# Tracing a minibinder's contacts with a DUF1311 protein

A tryptophan at the end of a helix, just ahead of a glycine-rich loop, is the landmark of this site on the DUF1311 domain-containing protein from Profundibacter amoris. A 78-residue minibinder was varied against it, each variant being made from the best design so far, called the parent. All structures and effects on binding were computed, not measured.

Target sequence: MLPEAGAVAAQELVFSMQATDACIADSGHEGNTEQCIGVSANLCMERTNGGQSTAGMVACMGAELEAWDQRLNAAYAELMAREKAEDKEMADLGSAAPKQSPALLDMQRKWIAYRDARCNYIGAQWGGGSGTGPAVQGCHMVMTGKLALFLQQMLTDY

Starting binder: MLRSFDELSPKEKEIFHAAREFSRAEAASGGASADSDDSFEALREAMLEMGKKQGFSDSEANRLFVFLFINADADDVR

A model of the two together, with the target as the first chain:
């Protein structure tokens, strides 16, 4: 009969970041919140029809990756604006303090290159087998979540 | 809450390493089609069977299978 391509996993993910946010809240301020990365993707895989097929796992981790990417970009933009203002303030005072905003830009550029290289290396550990796609996607999700949490922590100075 | 790779028992780590070796062997024997859902199901079934030999239920072994991909880069991150 007619193919069912994409009708299951691609159309109807059961996805929410709620479980990740609850995990972070339960870990407190000092806990390892990085352990909360992947919780929402895992629930998505359990709840979504076909969620543990290749396509389902990639899609569920992709949804959590997208959520982390949005959080990363929001934190980065806010940090950049704050640090440019602080850099200008220090320059107006004649300070020789190292500038923050060029360092943030440089870190972000190098992080993107490193993420791509690391996730390619992780994928290579699967030898081109069927686990490669899910492994690469998981790598992107985890690395993006970690940087998002780090940048958010930098914003929450006292 | 998902466990980190360092929290896995030696038995669980053995299953993870065997799954990657299965994937390598899968690619060596049929690499052009290694990305198919049939190949992925064979990998899952191999991991479930290895888990069963180690005393894990199918449910426990499947959670380990999913964990591999969620924590793909964990084993040497510090």
């Amino acid at each position: 009969m007619l193919p069912e391509a994409g009708a299951v996993a691609a159309q109807e993910l059961v996805f929410s970041m709620q479980a990740t946010d609850a995990c972070i809240a339960d870990s407190g301020h000092e806990g390892n919140t990085e352990q909360c990365i992947g919780v929402s993707a895992n629930l998505c895989m359990e709840r979504t029809n076909g969620g543990q097929s290749t396509a389902g796992m990639v899609a569920c981790m992709g949804a959590e990756l997208e959520a982390w990417d949005q959080r990363l970009n929001a934190a980065y933009a806010e940090l950049m604006a704050r640090e440019k203002a602080e850099d200008k303030e220090m320059a107006d005072l004649g300070s020789a303090a190292p500038k923050q905003s060029p360092a943030l830009l440089d870190m972000q550029r190098k992080w993107i290159a490193y993420r791509d290289a690391r996730c390619n290396y992780i994928g290579a550990q699967w030898g081109g087998g069927s686990g490669t796609g899910p492994a690469v996607q998981g790598c992107h999700m985890v690395m993006t979540g970690k940087l998002a949490l780090f940048l958010q922590q930098m914003l929450t100075d006292y | 809450m998902l466990r980190s790779f360092d929290e896995l028992s030696p038995k669980e780590k053995e299953i993870f390493h065997a799954a990657r070796e299965f994937s390598r062997a899968e690619a060596a024997s049929g690499g052009a089609s290694a990305d198919s859902d049939d190949s992925f199901e064979a990998l899952r079934e191999a991991m479930l069977e290895m888990g069963k030999k180690q005393g894990f239920s199918d449910s426990e072994a499947n959670r380990l299978f999913v964990f591999l991909f969620i924590n793909a880069d964990a084993d040497d991150v510090r």

At the start, the binder's first helix lay against target Trp126 and the adjoining loop. Binder Phe40 and Phe69 touched target Met57 and Pro134, while the binder's C-terminal tail reached target Arg118. Below, residues belong to the binder unless marked as the target's.

## 1. Leu43Tyr, Leu68Gly and Ala72His

Introduced into the parent, Leu43Tyr, Leu68Gly and Ala72His produced a large loss in predicted binding. Leu68, in helix 3, had rested on target Trp126, and Ala72 on target Ala135, while Leu43 only grazed the site. The variant could not be placed reliably. Glycine may have removed packing and loosened the helix, or the two larger side chains may have crowded the interface.

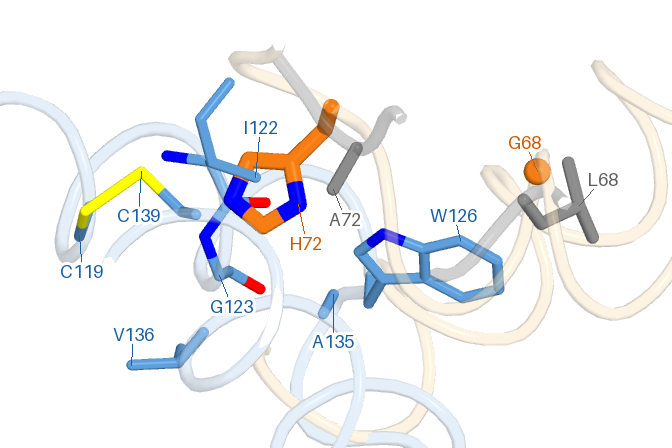
Ala72His and Leu68Gly laid onto the parent's pose near target Trp126 and Ala135, with old side chains gray, new ones orange and target residues blue. Dashes in these pictures mark polar contacts in a single prediction; the description keeps to bonds found in a majority of the models.

## 2. Asp73Tyr

In the Asp73Tyr variant, the binder's modelled hold was about unchanged, and the parent stayed. This tail residue gave up its salt bridge with target Arg118 but kept its backbone hydrogen bond there, and the ring settled against target Ile122, Gly138 and Cys139. New packing plausibly offset the lost charge pair.

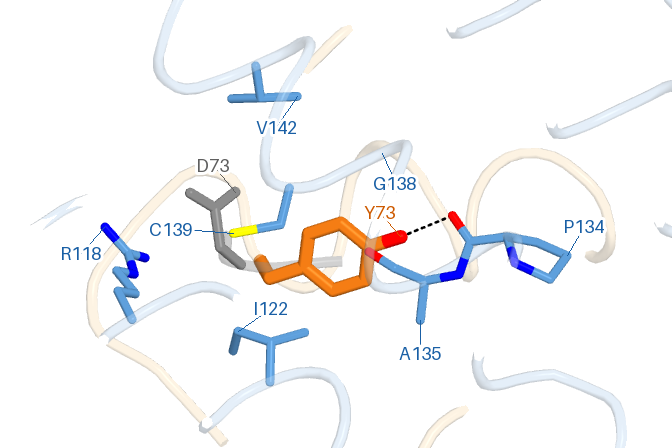
Asp73Tyr among target Arg118, Ile122, Gly138 and Cys139.

## 3. Arg20Lys and Ala34Pro

Arg20Lys with Ala34Pro seemed to enhance predicted affinity, and both were carried forward. In helix 1, Lys20 kept arginine's contact with target Trp126 and added packing and a hydrogen bond to target Gln125, although Arg24 lost a bond to that residue. Pro34, like alanine, only brushed the target, but may have stiffened its own loop. Either replacement could account for the gain.

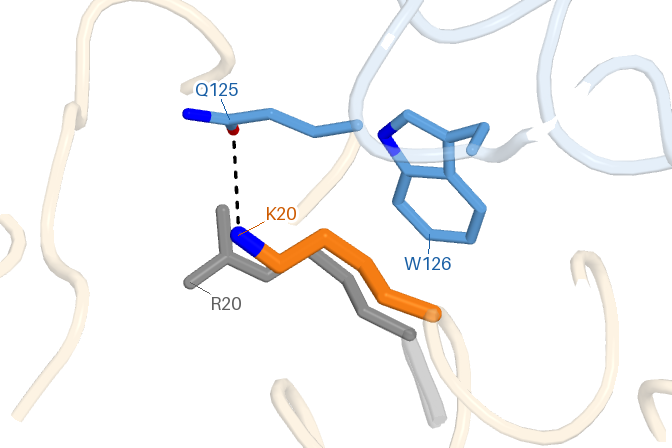
Arg20Lys beside target Gln125 and Trp126.

## 4. Leu2Pro, Ala19Gly and Asp73Ser

Together, Leu2Pro, Ala19Gly and Asp73Ser left the modelled complex about as stable as before, and were not kept. Proline, which has no backbone NH, lost Leu2's backbone hydrogen bond with target Gln35. Gly19 withdrew from target Trp126, and Ser73 dropped salt bridges with target Arg118 and Lys146. New contacts, including Phe16 on target Trp126, may have compensated.

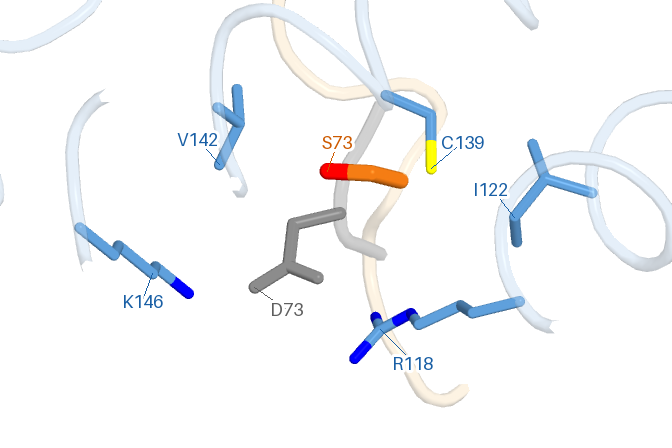
Asp73Ser near target Arg118, Cys139 and Lys146.

## 5. Met1His, Lys20Phe and Phe40Thr

With Met1His, Lys20Phe and Phe40Thr, computed binding strength seemed lower than the parent's. From helix 2, Phe40 had spanned target Ser53, Thr54, Met57, Ser130 and Pro134, whereas threonine reached only target Thr54. That shrunken footprint is a likely cause, though Phe20 also lost lysine's hydrogen bond to target Gln125. His1 bonded to target Gln35 but left target Cys23.

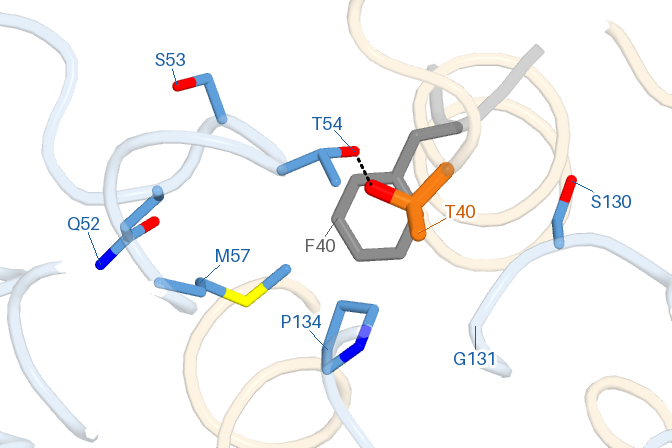
Phe40Thr facing target Thr54, Met57, Ser130 and Pro134.

## 6. Ser23Asp

On its own, Ser23Asp produced a large gain in predicted binding and became part of the parent. Serine, in helix 1, had hydrogen-bonded to the backbone of target Trp126, Gly129 and Ser130. Aspartate kept the same packing but bonded to the backbone of target Ser130 and Gly131, and to that serine's side chain.

Glycine-rich loops often leave backbone NH groups accessible, and a carboxylate can accept hydrogen bonds from several at once, which probably explains the fit. Elsewhere, Phe65 gained contact with target Met57, while Glu26 lost its bonds to target Ser130.

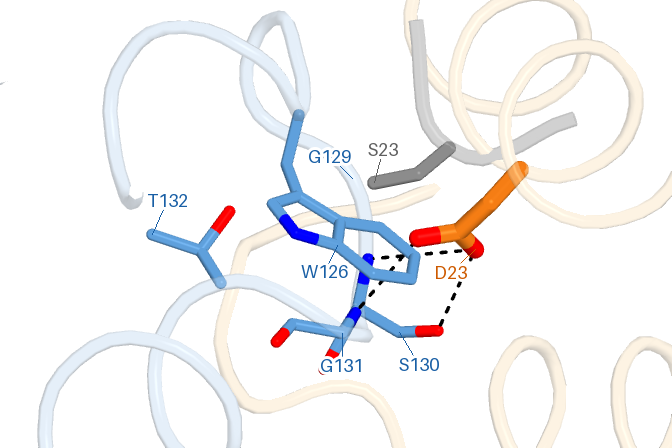
Ser23Asp beside target Trp126, Gly129, Ser130 and Gly131.

## 7. Met1Tyr and Lys20Met

In the variant with Met1Tyr and Lys20Met, the predicted hold on the target was much weaker. Local contacts did not explain this: both positions kept their partners, Tyr1 added a hydrogen bond to target Asp26, and Met20 added contact with target Gln125. The cost may have arisen in the tail, where Asp75 lost its packing against target Met143 and its salt bridge with target Lys146.

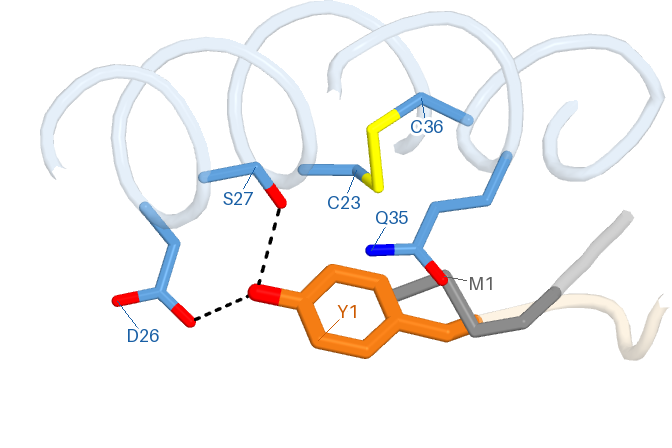
Met1Tyr near target Cys23, Asp26 and Gln35.

## 8. Phe40Arg and Ala74Pro

Phe40Arg with Ala74Pro seemed to diminish computed affinity sharply. Arg40 lost phenylalanine's contacts with target Ser53, Met57 and Gly131, and its charge probably suited this partly nonpolar patch poorly. Pro74 reached target Arg118 and Ile122, where alanine had scarcely met the target, but neighbouring Asp75 lost its grip on target Met143 and Lys146. Either change could have done the damage.

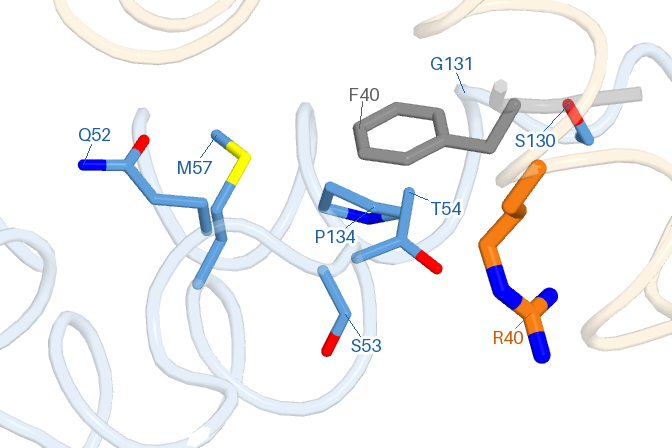
Phe40Arg among target Thr54, Met57, Ser130 and Pro134.

## 9. Asp23Ala, Ser33Gly and Val66Asp

Combined, Asp23Ala, Ser33Gly and Val66Asp strongly destabilized the modelled complex. Ala23 still touched target Trp126 but made none of aspartate's hydrogen bonds to the loop, and a new backbone bond between Gly33 and target Ser130 evidently did not make up the difference. Asp66 also brought a charge against nonpolar target Met45, so position 23 may not bear all the blame.

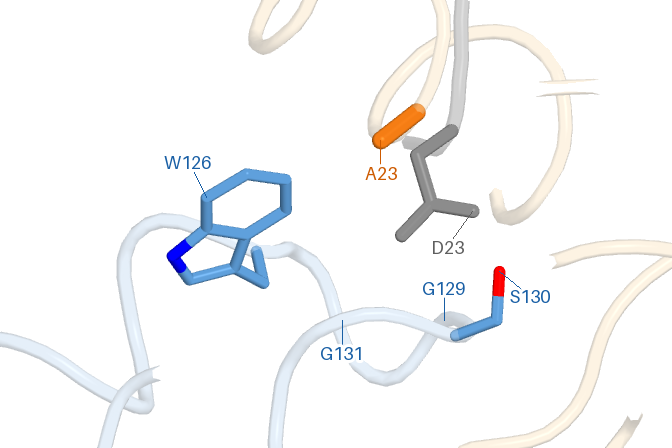
Asp23Ala beside target Trp126, Ser130 and Gly131.

## 10. Asp37Glu, Ile70Val and Val77Ser

With Asp37Glu, Ile70Val and Val77Ser, predicted binding strength seemed higher than the parent's, and all three were carried forward. Asp37, in helix 2, had bonded to target Thr54. The longer glutamate reached the backbone of both target Thr54 and Ala55, and lay against target Ser53. Val70 kept isoleucine's contacts with target Gly38, Met45 and Met61 but lost target Met141, and Ser77 only skimmed the surface. Glutamate's reach is an appealing explanation, though it was not tested alone.

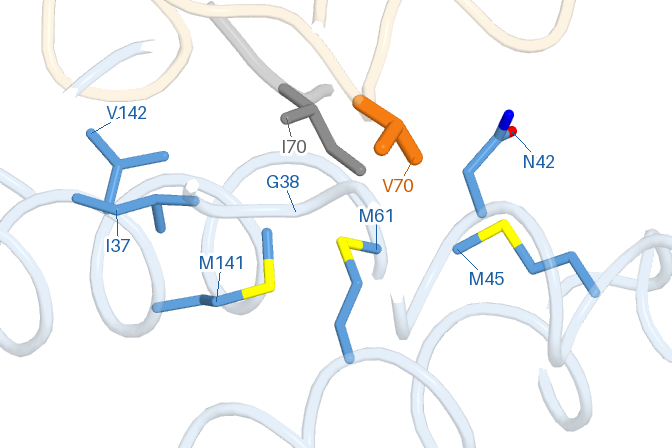
Ile70Val among target Gly38, Met45, Met61 and Met141.

## 11. Leu68Ala and Asp73Ser

Introduced into the new parent, Leu68Ala and Asp73Ser produced a large loss in computed binding. Alanine no longer reached target Trp126 as leucine had. Asp73 by now had no stable partner, and serine actually gained contacts with target Arg118 and Cys139. The missing leucine is thus the likelier cause, although a shifted tail could have contributed.

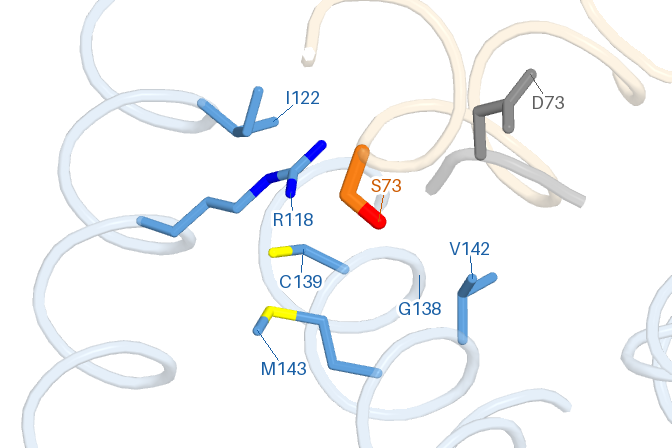
Asp73Ser near target Arg118 and Cys139, with the parent laid onto the variant's pose.

## 12. Ser33Lys, Leu68Ala and Ala74Glu

In the variant with Ser33Lys, Leu68Ala and Ala74Glu, the expected hold was far weaker. No dependable pose emerged, so only the old contacts offer clues. Leu68 had covered target Trp126, Ala74 had nestled against target Gly138 and Val142, and Ser33 had hardly met the glycine-rich loop. Two nonpolar contacts may have been disrupted at once.

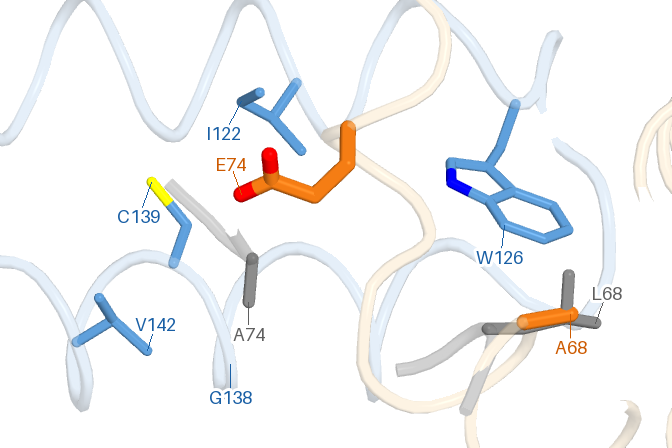
Ala74Glu and Leu68Ala laid onto the parent's pose near target Trp126, Gly138 and Val142.

## 13. Leu2Pro, Arg3Ser and Ser39Ala

Leu2Pro, Arg3Ser and Ser39Ala seemed to diminish modelled affinity greatly. Leu2 had hydrogen-bonded through its backbone to target Gln35 and leaned on target Gly38 and Val39. Proline kept none of this, and Met1 also lost contacts. Ser3 settled against target Gln35, while position 39 stayed peripheral.

Release of the N-terminus is a plausible cause. However, variant 4 carried Leu2Pro without a net loss, so any cost of that replacement seems to depend on the surrounding design.

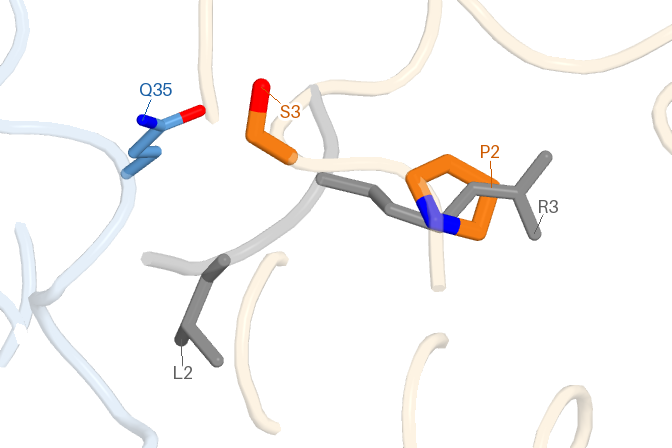
Leu2Pro and Arg3Ser beside target Gln35, with the parent laid onto the variant's pose.

## 14. Ser33Lys, Asp73Ser and Ala74Glu

Together, Ser33Lys, Asp73Ser and Ala74Glu severely destabilized the predicted complex. Glu74 exchanged alanine's packing against target Gly138 and Val142 for a salt bridge with target Lys146. Ser73 bonded through its backbone to target Arg118, and Lys33 remained at the margin. Meanwhile Val70 left target Met45 and Met61, suggesting that the new polar contacts came at the price of a displaced tail.

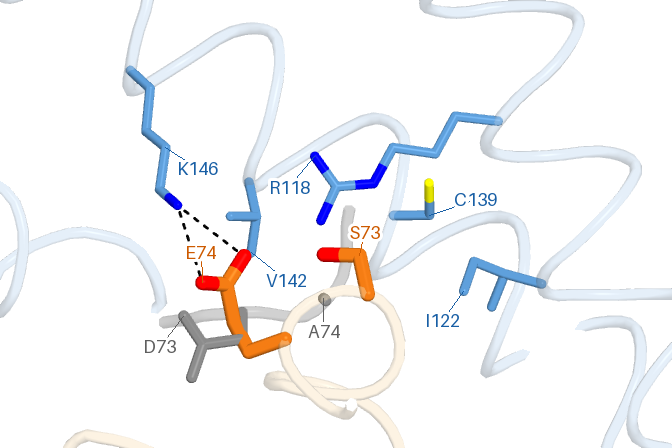
Ala74Glu and Asp73Ser near target Arg118, Val142 and Lys146, with the parent laid onto the variant's pose.

## 15. Ala74Glu

For Ala74Glu alone, computed binding strength seemed far lower than the parent's. Glutamate lost the close fit against target Gly138 and Val142 and hardly reached target Lys146, while Val70, Ala72 and Asp75 each lost a contact. A glycine in a helix leaves a shallow hollow that can suit a methyl group, and a long, charged side chain probably did not fit. This replacement could by itself account for the losses in variants 12 and 14.

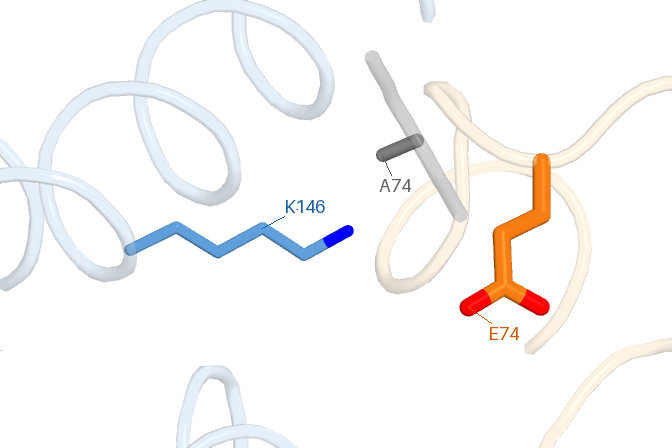
Ala74Glu near target Lys146, with the parent laid onto the variant's pose.

## 16. Arg3Glu, Arg24Phe and Glu37Lys

Placed in the parent, Arg3Glu, Arg24Phe and Glu37Lys produced a large loss in predicted binding. The variant's position on the target was too uncertain to read. Arg3 had been marginal, but Arg24 had bonded to the backbone of target Gln125, and Glu37 to that of target Thr54 and Ala55. A phenyl ring cannot replace arginine as a hydrogen-bond donor, nor lysine replace glutamate as an acceptor, so both attachments may have failed.

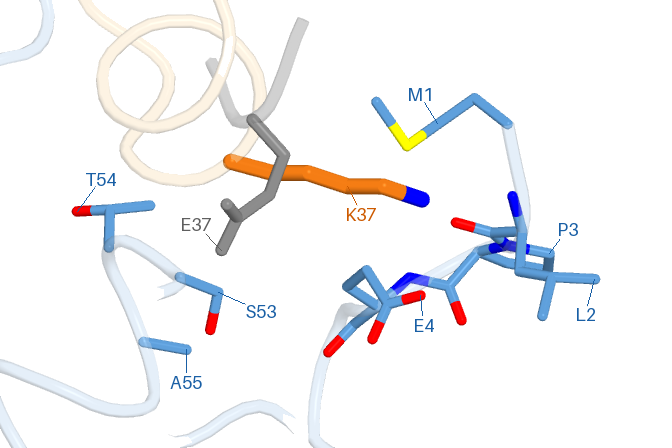
Glu37Lys laid onto the parent's pose near target Ser53, Thr54 and Ala55.

## 17. Asn71His

In the Asn71His variant, the binder's modelled hold was much weaker. Direct contacts explained little, since asparagine had only grazed target Val142 and histidine only grazed target Ile37. Elsewhere, Met1 left target Asn32 and Leu2 lost its hydrogen bonds with target Gln35. The ring may have disturbed how the tail and N-terminus sat together.

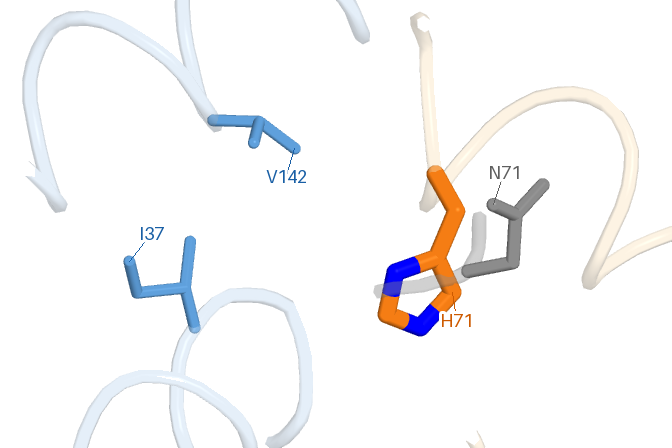
Asn71His with target Ile37 and Val142.

## 18. Ser33Lys and Lys53Glu

Ser33Lys with Lys53Glu seemed to diminish predicted affinity. Position 33 only skirted the target's glycine-rich loop before and after, and position 53, in helix 2, had no lasting contact in either form. The effect was presumably indirect, as Met1, Leu2 and Ala74 each lost a contact.

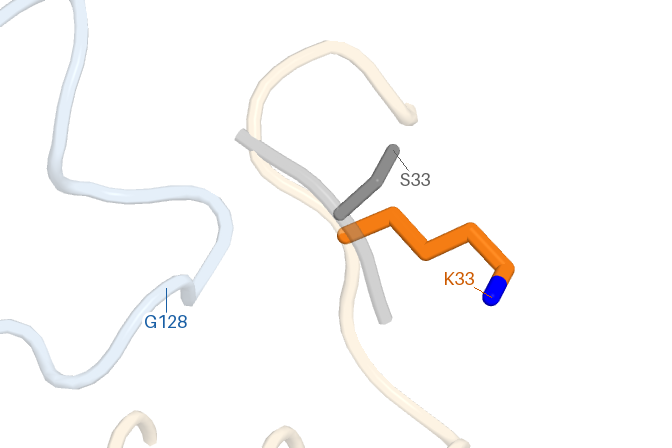
Ser33Lys near target Gly128.

## The final design

Variant 10 was the best overall, with a confidently modelled interface and predicted binding far better than at the start. It carried Arg20Lys, Ser23Asp, Ala34Pro, Asp37Glu, Ile70Val and Val77Ser.

Final binder: MLRSFDELSPKEKEIFHAAKEFDRAEAASGGASPDSEDSFEALREAMLEMGKKQGFSDSEANRLFVFLFVNADADDSR

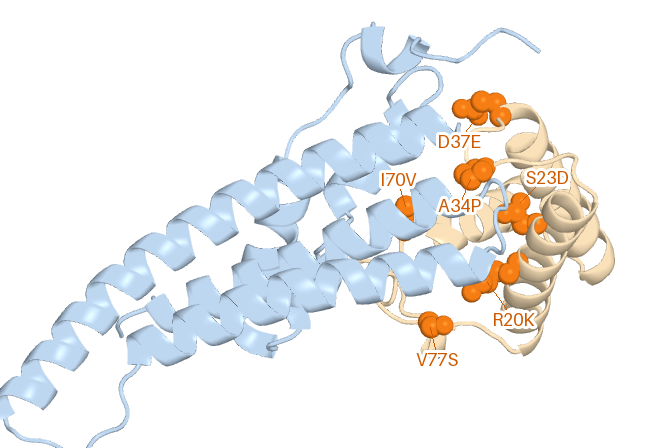
The whole final complex, with the target pale blue, the binder pale orange and side chains that differ from the start as orange spheres.

## What this target wants from a binder

The predictions favor carboxylates that meet the target's backbone. Asp23, against target Ser130 and Gly131, has the clearest support. Glu37, against target Thr54 and Ala55, follows the same pattern, though it arrived with other replacements.

They also favor nonpolar packing: aromatic Phe40 and the unvaried Phe69 on target Met57 and Pro134, and Leu68 with the long side chains of Lys20 and Arg24 around target Trp126. In the tail, the favored arrangement has a small Ala74 against target Gly138 and Val142, with Asp75 and Asp76 paired to target Lys146 and Arg118. At the N-terminus, it has Leu2's backbone bonded to target Gln35.

The predictions argue directly against glutamate at position 74 and histidine at 71. From combined replacements only, they also discourage shortening Leu68, removing the ring at 40 or the carboxylates at 23 and 37, and putting lysine at 33. A new salt bridge or hydrogen bond should be weighed against whatever packing it displaces.